# An antibody Fv against a bacterial AAA domain-containing protein

The target is a bacterial AAA domain-containing protein.

Target sequence: MIERASEVAAVLGFLRRHPVVGIVGARQVGKTTLARAVITASRQSAAYFDLESPEDAARLGDPMLALSGLTGLVAIDEVQRLPGLFQVFRMLVDRPRTSTRFLVLGSASGASAC

Starting Fv, with VH and VL each numbered sequentially: VH: QVQLVQSGAEVKKPGSSVKVSCKASGGTSKYSIDSWVRQAPGQGLEWMGWIIPFVGVTNYAQKFQGRVIITADESSNTAYMELNSLKSEDTAVYYCAKLEITQDDNNIYSPLNALEIWGQGTMVTVSS VL: DIVLTQTPLSLPVSLGDQASISCRSSQSVVNRDGDNVLHWYLQKPGQSPKLLIYKASNRFSGVPDRFSGSGSGTDFTLKISRVEAEDLGVYFCSQDLPDYPLTFGAGTKLELK

Backbone model:
Amino acid sequence: MIERASEVAAVLGFLRRHPVVGIVGARQVGKTTLARAVITASRQSAAYFDLESPEDAARLGDPMLALSGLTGLVAIDEVQRLPGLFQVFRMLVDRPRTSTRFLVLGSASGASAC
Amino acid sequence: QVQLVQSGAEVKKPGSSVKVSCKASGGTSKYSIDSWVRQAPGQGLEWMGWIIPFVGVTNYAQKFQGRVIITADESSNTAYMELNSLKSEDTAVYYCAKLEITQDDNNIYSPLNALEIWGQGTMVTVSS
Amino acid sequence: DIVLTQTPLSLPVSLGDQASISCRSSQSVVNRDGDNVLHWYLQKPGQSPKLLIYKASNRFSGVPDRFSGSGSGTDFTLKISRVEAEDLGVYFCSQDLPDYPLTFGAGTKLELK
């Protein structure tokens, strides 16, 4: 069961203040459900990638190319499967006129693969 | 084609509560926002709140905070709006309206940010 | 709250006239994507509102091309190039910025002279 509006609202609040927001830890709600709830509530352009999905992982084969054209909210689940991705985030959020926000989700053990 | 069908008109006494249903049919998107909007006779439109049905997350207009409860039953594709402590100024037509969020072939979600689909409305009359 | 002010509140027309309705917001309705999140709805007598124009200028599916929307930031206009009988009713502008309550203009009644 998802905790009501408080979890989604907190994540949206962090995304307003920070270009990259990470969620690590145990919740009763699956990470996919939380990510899609945040995307839905944000009411802006969004993309969702699950790196446990071979199709989604293939789309991020060249992360700079795949992510540089995206605007709005970009959610990436199982982010620990691509440990170099945080350097890509840093490069992309440092670009002028960027409004893109990254929501990254992972397990505590996997998320520290750096 | 998505359609929203609302429950029938109701007559209520002051101090009571009303619960209006809104059933979606016709291949609804799992990722949607359901809004409730009311219109007093001869007046404009007033947003009451929304719900994200698949997770039950709600957001209420400050005016209705504490009096309105919006819920959804995902298994029946039905949303509900309950308004408590009714007053005569709550006499209005109550609409449900839906914003659907669809994913294109490239995993991109591009909402219209507009209420695309509206129910037929439910007249609620509060009189002594 | 973002206040939307519509003018005129009543617009008498003859069939075939051009009609123009204004909506001014108390602040910018531009979202993070750069879209003007300002919409137009028509409520015909005895009916629920129906979406006409979304994000200032985009006609919703099935809306005739005699309807056009324009404007940016705070000033928006809906135009009807040739009014038909089916166009009579009340027109509402609306904004739906994230982080703000959804609000509507007071409406403009398009009616026969």
């Amino acid at each position: 069961m998802i905790e009501r509006a408080s979890e989604v609202a907190a994540v949206l609040g962090f995304l307003r203040r920070h270009p990259v927001v990470g969620i690590v830890g145990a919740r009763q709600v699956g990470k996919t459900t939380l990510a899609r709830a945040v995307i839905t509530a944000s009411r802006q352009s969004a993309a969702y990638f699950d790196l446990e999905s071979p199709e989604d992982a293939a789309r991020l084969g060249d992360p700079m190319l795949a992510l540089s054209g995206l605007t709005g909210l970009v959610a990436i689940d199982e982010v620990q499967r691509l440990p170099g991705l945080f350097q890509v985030f840093r490069m992309l959020v440092d670009r002028p006129r960027t409004s893109t926000r990254f929501l990254v989700l992972g397990s505590a053990s996997g998320a520290s693969a750096c | 084609q998505v359609q929203l069908v609302q429950s029938g008109a109701e007559v209520k006494k002051p101090g009571s509560s009303v619960k209006v249903s809104c059933k979606a049919s016709g291949g609804t998107s799992k990722y949607s926002i359901d809004s409730w909007v009311r219109q007093a006779p001869g007046q404009g439109l007033e947003w009451m709140g929304w719900i994200i049905p698949f997770v039950g997350v709600t957001n209420y207009a400050q005016k209705f905070q504490g009096r309105v409860i919006i819920t959804a039953d995902e298994s029946s594709n039905t949303a509900y709006m309950e308004l408590n402590s009714l007053k005569s100024e709550d006499t209005a037509v109550y609409y449900c309206a839906k914003l659907e969020i669809t994913q294109d072939d490239n995993n991109i979600y591009s909402p219209l940010n507009a209420l695309e689909i509206w129910g037929q409305g439910t007249m609620v009359t509060v009189s002594s | 709250d973002i206040v939307l002010t519509q003018t005129p509140l009543s617009l008498p027309v003859s069939l075939g006239d051009q009609a123009s309705i204004s909506c001014r917001s108390s602040q910018s309705v531009v979202n993070r994507d750069g879209d003007n999140v300002l919409h137009w709805y028509l409520q015909k007598p005895g009916q629920s509102p129906k979406l006409l124009i979304y994000k200032a200028s985009n006609r919703f599916s099935g809306v005739p091309d005699r309807f056009s929307g324009s404007g940016s930031g705070t000033d928006f206009t809906l135009k009807i190039s040739r009014v038909e009988a089916e166009d009579l009713g009340v027109y509402f502008c609306s904004q739906d910025l994230p982080d703000y309550p959804l609000t509507f203009g007071a409406g403009t009644k398009l009616e026969l002279k």

All structures and outcomes here are computed predictions, with no measurements of binding behind them.

## The target's Arg43 loop and its surroundings

The first variant, VL Arg32 to Ser, scores level with the starting design, which remains the baseline. In CDR-L1, the arginine lies near the like charge of target Arg101, whereas serine hydrogen-bonds to target Gln44. The seemingly helpful exchange brings no net gain.

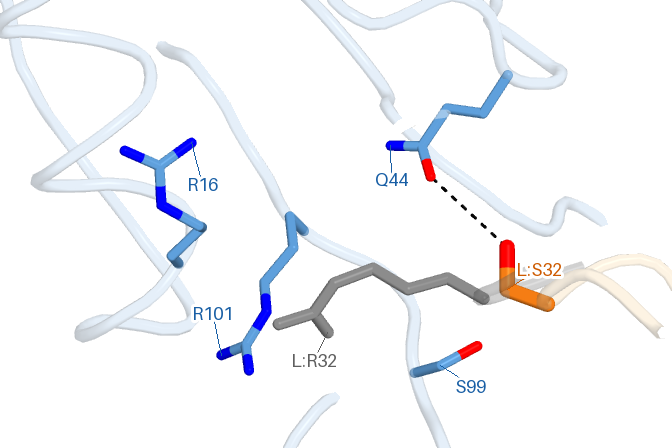
VL Arg32 to Ser near target Gln44 and Arg101, with the old side chain gray, the new one orange and target residues blue. Dashes in these pictures mark polar contacts in a single prediction; the discussion ignores those that don't recur across predictions.

VH Pro111 to Val scores above the baseline and replaces it. Both residues pack against target Arg43 and Gln44, while elsewhere in CDR-H3, VH Asn107 trades a hydrogen bond to the backbone of target Tyr48 for packing on that residue. Valine may keep the nonpolar contact while freeing the loop from proline's constraint.

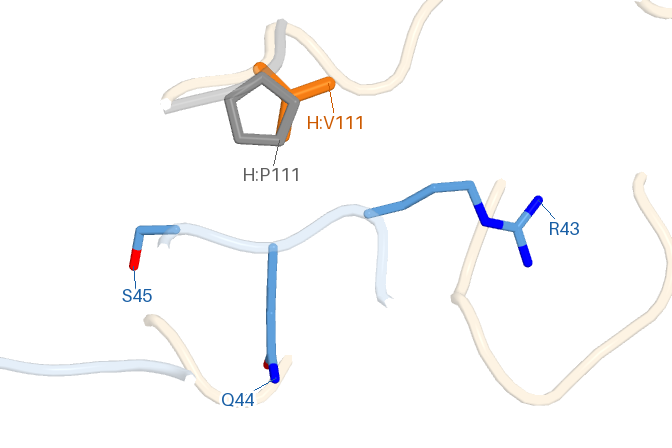
VH Pro111 to Val beside target Arg43, Gln44 and Ser45.

Combining VH Tyr31 to Glu, VH Val111 to Asp and VL Asp33 to Thr scores far below the baseline. The original residues engage the target at Arg36, at Arg43 and Gln44, and at Ser45 and Gly72, respectively. The variant cannot be placed reliably on the target, so the loss has no traceable cause.

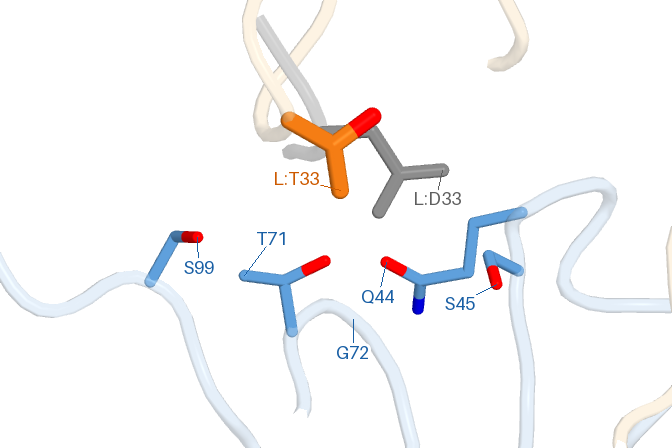
VL Asp33 to Thr near target Gln44, Ser45 and Gly72.

VH Asn113 to Tyr, VL Leu97 to Phe and VL Tyr100 to Phe together also fall far below the baseline. VH Asn113 and the VL Leu97 backbone originally hydrogen-bond to target Arg43, which VL Tyr100 only grazes. The larger rings may crowd this site, but no dependable complex emerges to show it.

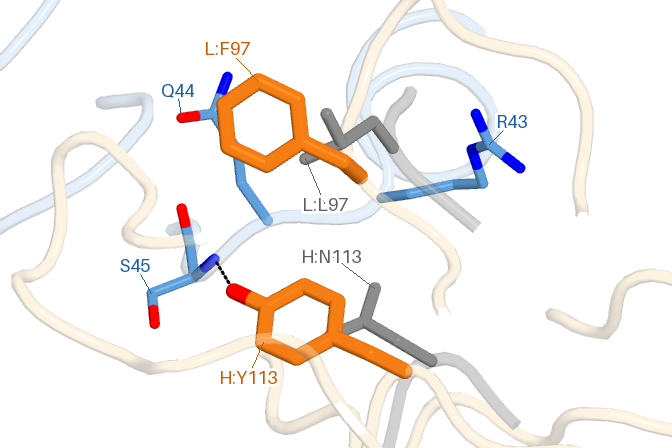
VH Asn113 to Tyr and VL Leu97 to Phe around target Arg43, Gln44 and Ser45.

With VH Trp50 to Arg, in CDR-H2, the design scores below the baseline. Tryptophan only brushes target Ala41 and Arg43, but arginine sets a positive charge beside the latter. Repulsion is a plausible cause, and nearby hydrogen bonds rearrange, with the VL Pro98 backbone losing its bond to target Arg43.

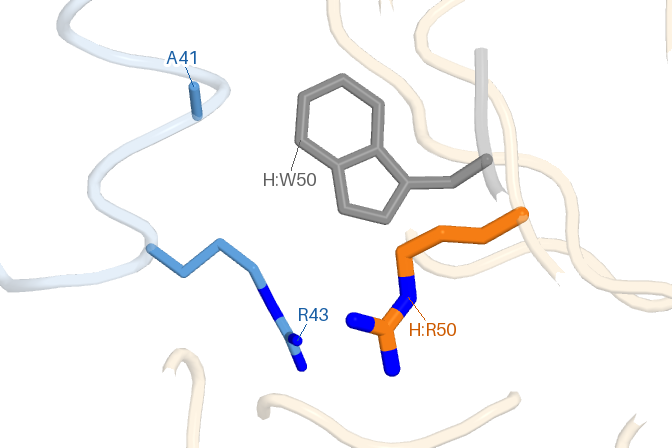
VH Trp50 to Arg beside target Ala41 and Arg43.

## The helical face and the tip of CDR-H3

VH Phe54 to Glu, VH Val57 to Lys and VH Gln103 to Val jointly score below the baseline. In CDR-H2, the phenylalanine packs on target Arg36 and Ala37, and the valine on target Arg4, Ala5 and Val8. Their charged replacements hardly reach the target, and VH 103 loses its marginal contact with target Arg36. Lost nonpolar packing on the helices probably matters, though no substitution is isolated.

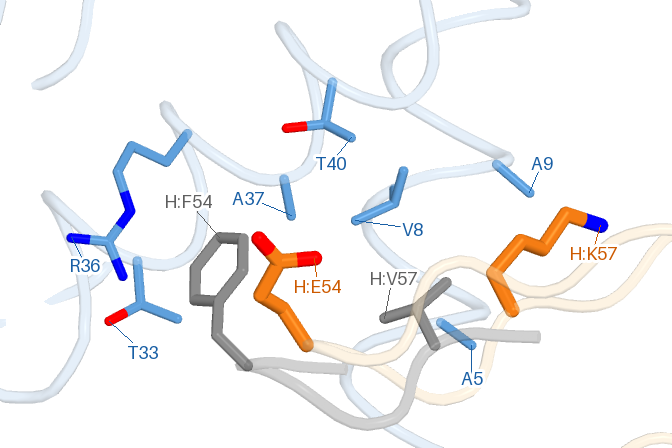
VH Phe54 to Glu and VH Val57 to Lys facing target Ala5, Val8, Arg36 and Ala37.

A variant carrying VH Ile33 to Val, VH Ile108 to Tyr and VL Asp96 to Ser scores above the baseline, and all three are kept. Tyrosine retains isoleucine's packing on target Ala47, extends to target Leu70 and hydrogen-bonds to target Arg59. The smaller VH Val33 keeps target Arg43 but leaves target Thr40, and VL Ser96 gives up a salt bridge to target Arg43. Credit cannot be divided, but that bridge is evidently dispensable in this combination.

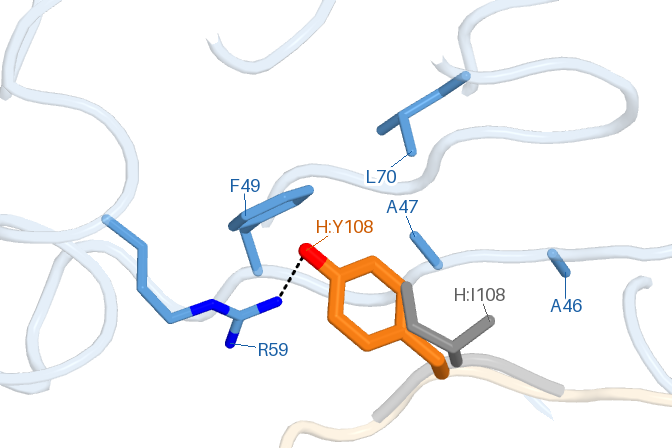
VH Ile108 to Tyr among target Ala47, Arg59 and Leu70.

## Around target Arg16 and Arg36

VL Asp99 to Tyr, in CDR-L3, comes in below the baseline. Aspartate makes only glancing contact with target Arg16, whereas tyrosine packs against it. However, a complementary charge disappears, as does the bond from neighbouring VL Pro98 to target Arg43, and these losses may outweigh the added packing.

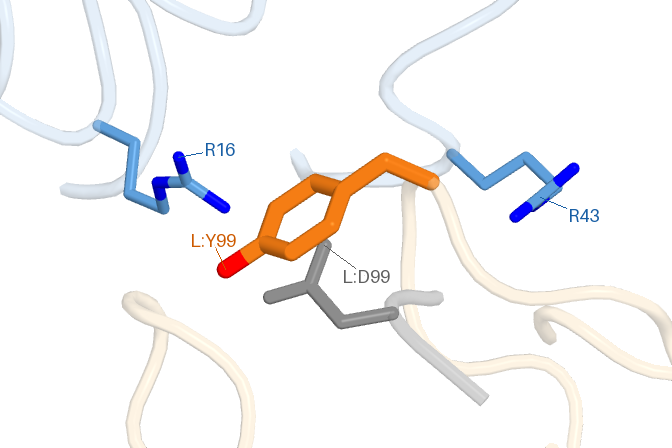
VL Asp99 to Tyr with target Arg16 and Arg43.

VH Tyr31 to Asp, in CDR-H1, scores about the same as the baseline and is not kept. Both side chains pack on target Arg36, and aspartate adds a salt bridge. VH Tyr109 meanwhile loses its hydrogen bond to that arginine, so one polar partner may simply replace another.

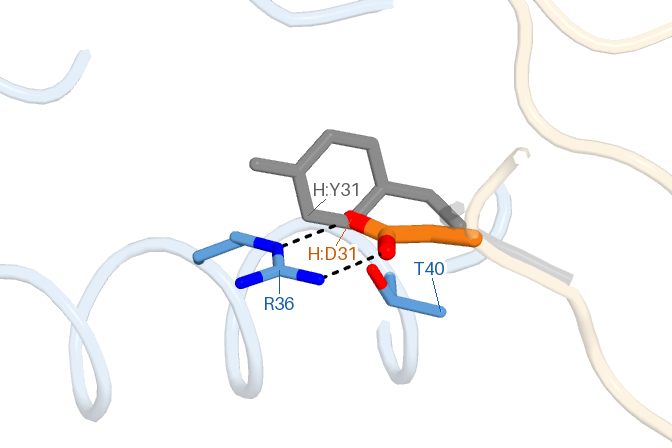
VH Tyr31 to Asp beside target Arg36 and Thr40.

The pair VH Tyr108 to Asn and VH Tyr109 to Phe scores above the baseline and is carried forward. Asparagine gives up the tyrosine's contacts with target Leu70 and Arg59 and only skims target Ala46 and Ala47. Phenylalanine preserves packing on target Ile39 and Ala46 and the backbone pairing with the latter. Lacking a hydroxyl, it packs on target Arg36, which now hydrogen-bonds to VH Tyr31. That arrangement may suit the arginine better, although either substitution could supply the gain.

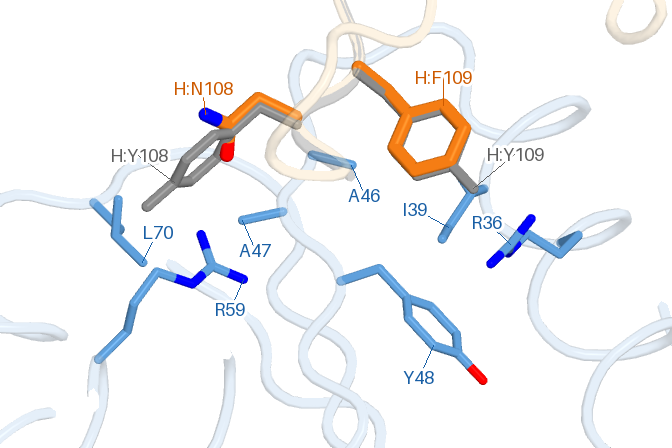
VH Tyr108 to Asn and VH Tyr109 to Phe near target Arg36, Ile39, Ala46 and Ala47.

Together, VH Val33 to Ile, VH Phe109 to Tyr and VL Asp99 to Tyr score far below the baseline. The two VH reversions restore packing on target Thr40 and a hydrogen bond to target Arg36. VL Asp99, which in this baseline forms a salt bridge with target Arg16, gives way to a ring lying on target Leu12 and Arg16. VL Pro98 again loses its bond to target Arg43.

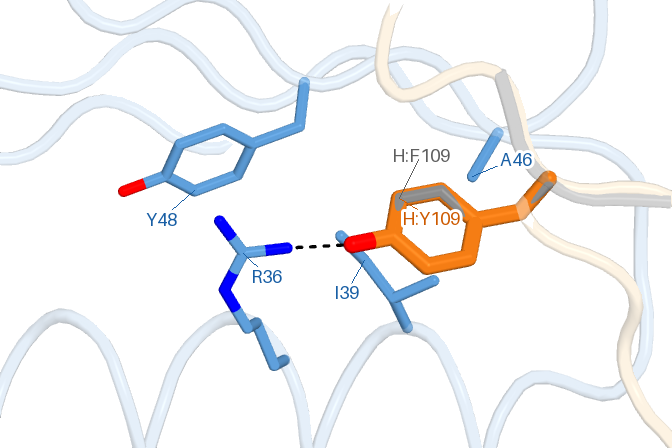
VH Phe109 to Tyr among target Arg36, Ile39 and Ala46.

On its own, VL Asp99 to Tyr scores far below the baseline, so it could account for the preceding drop. Packing on target Leu12 and Arg16 again replaces the salt bridge, and target Arg43 loses contact with both VL Pro98 and VH Val111. The penalty exceeds that on the earlier baseline, perhaps because there is now a formed salt bridge to lose.

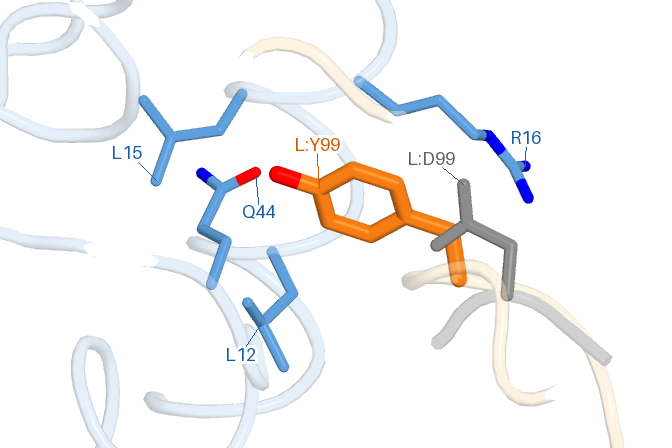
VL Asp99 to Tyr beside target Leu12, Leu15 and Arg16.

## CDR-H3 and its neighbouring loops

VH Tyr31 to Leu with VH Asn107 to Thr lands far below the baseline. Leucine cannot make tyrosine's hydrogen bond to target Arg36 and scarcely contacts it. Threonine keeps the backbone pairing with target Tyr48, but shifts its packing from there to target Phe49 and hydrogen-bonds to target Arg59. VH Leu99 and VH Val111 both leave target Arg43, suggesting a wider disturbance that cannot be assigned to either substitution.

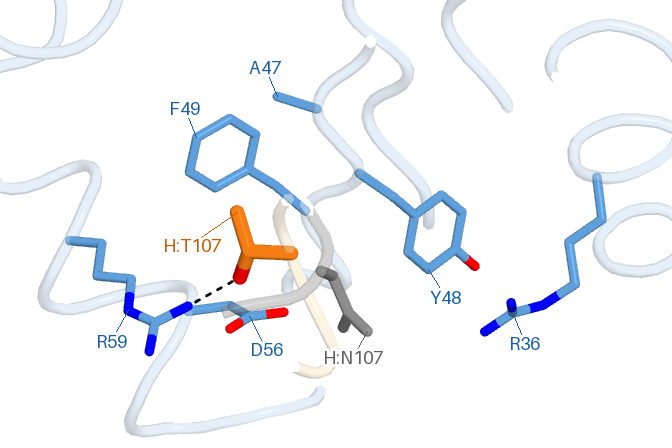
VH Asn107 to Thr near target Tyr48, Phe49 and Arg59.

The combination of VH Val55 to Ala, VH Phe109 to Tyr and VL Asp99 to Tyr scores below the baseline. Alanine loses most of valine's contact with target Ala37, and VH Tyr109 hydrogen-bonds to target Arg36. VL Tyr99 forfeits the salt bridge but packs on target Leu12, Leu15 and Arg16 and hydrogen-bonds to the last and to target Gln44. This may explain why the drop is milder than with VL Tyr99 alone, though the same two contacts with target Arg43 vanish.

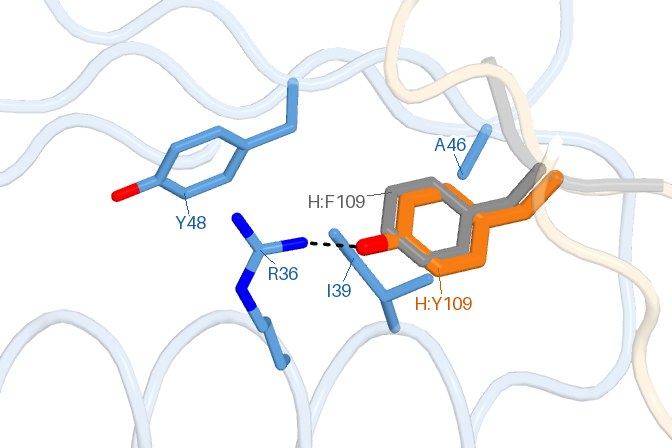
VH Phe109 to Tyr with target Arg36, Ile39, Ala46 and Tyr48.

Reverting VH Val111 to Pro scores far below the baseline. Proline still packs on target Arg43 and Gln44, but VH Val33 and VH Leu99 lose their packing on the arginine, while the VL Leu97 backbone gains a bond to it. Valine's advantage therefore seems to lie in how the surrounding residues settle.

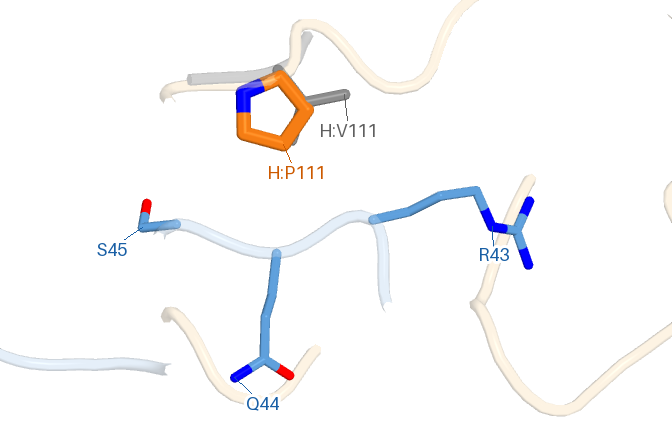
VH Val111 to Pro beside target Arg43, Gln44 and Ser45.

VH Phe109 to Tyr, VH Val111 to Pro and VL Asp99 to Tyr, made together, score far below the baseline. They alter contacts with target Arg36, Arg43 and Arg16 at once, and the modelled complex is too uncertain to interpret. The latter two substitutions are each costly alone.

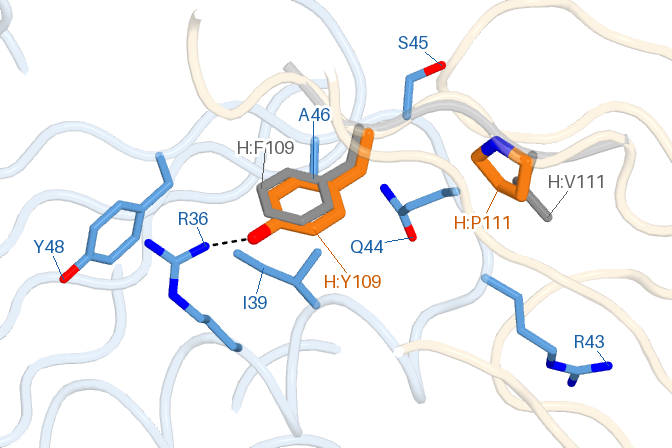
VH Phe109 to Tyr and VH Val111 to Pro near target Arg36, Ile39, Arg43 and Gln44.

## The interface as a whole

The best design is the baseline established by VH Asn108 and VH Phe109, which also carries VH Val33, VH Val111 and VL Ser96. It scores far above the starting design, and its interface is predicted with moderate confidence.

Its sequence: VH: QVQLVQSGAEVKKPGSSVKVSCKASGGTSKYSVDSWVRQAPGQGLEWMGWIIPFVGVTNYAQKFQGRVIITADESSNTAYMELNSLKSEDTAVYYCAKLEITQDDNNNFSVLNALEIWGQGTMVTVSS VL: DIVLTQTPLSLPVSLGDQASISCRSSQSVVNRDGDNVLHWYLQKPGQSPKLLIYKASNRFSGVPDRFSGSGSGTDFTLKISRVEAEDLGVYFCSQSLPDYPLTFGAGTKLELK

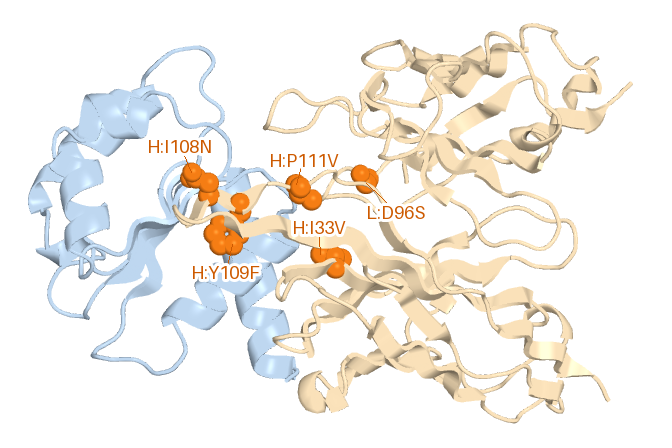
The final complex, with the target pale blue, the binder pale orange and side chains that differ from the start as orange spheres.

The predictions favor surrounding target Arg43 with nonpolar residues (VH Val33, Leu99 and Val111) and hydrogen bonds from VH Asn113 and the VL Pro98 backbone. They favor CDR-H3 backbone pairing with target Ala46 and Tyr48, and hydrophobic side chains at VH 52, 54, 55 and 57 against the helices, although these are not tested singly. Target Arg36 accepts tyrosine or aspartate at VH 31 and an aromatic ring at VH 109, while target Arg16 prefers aspartate at VL 99.

The clearest choices to avoid are proline at VH 111, tyrosine at VL 99 and arginine at VH 50. Charges on the CDR-H2 packing face and larger rings at VH 113 and VL 97 are also suspect, though seen only in combinations. In these predictions, a new local contact is seldom worth loosening the hold on target Arg43.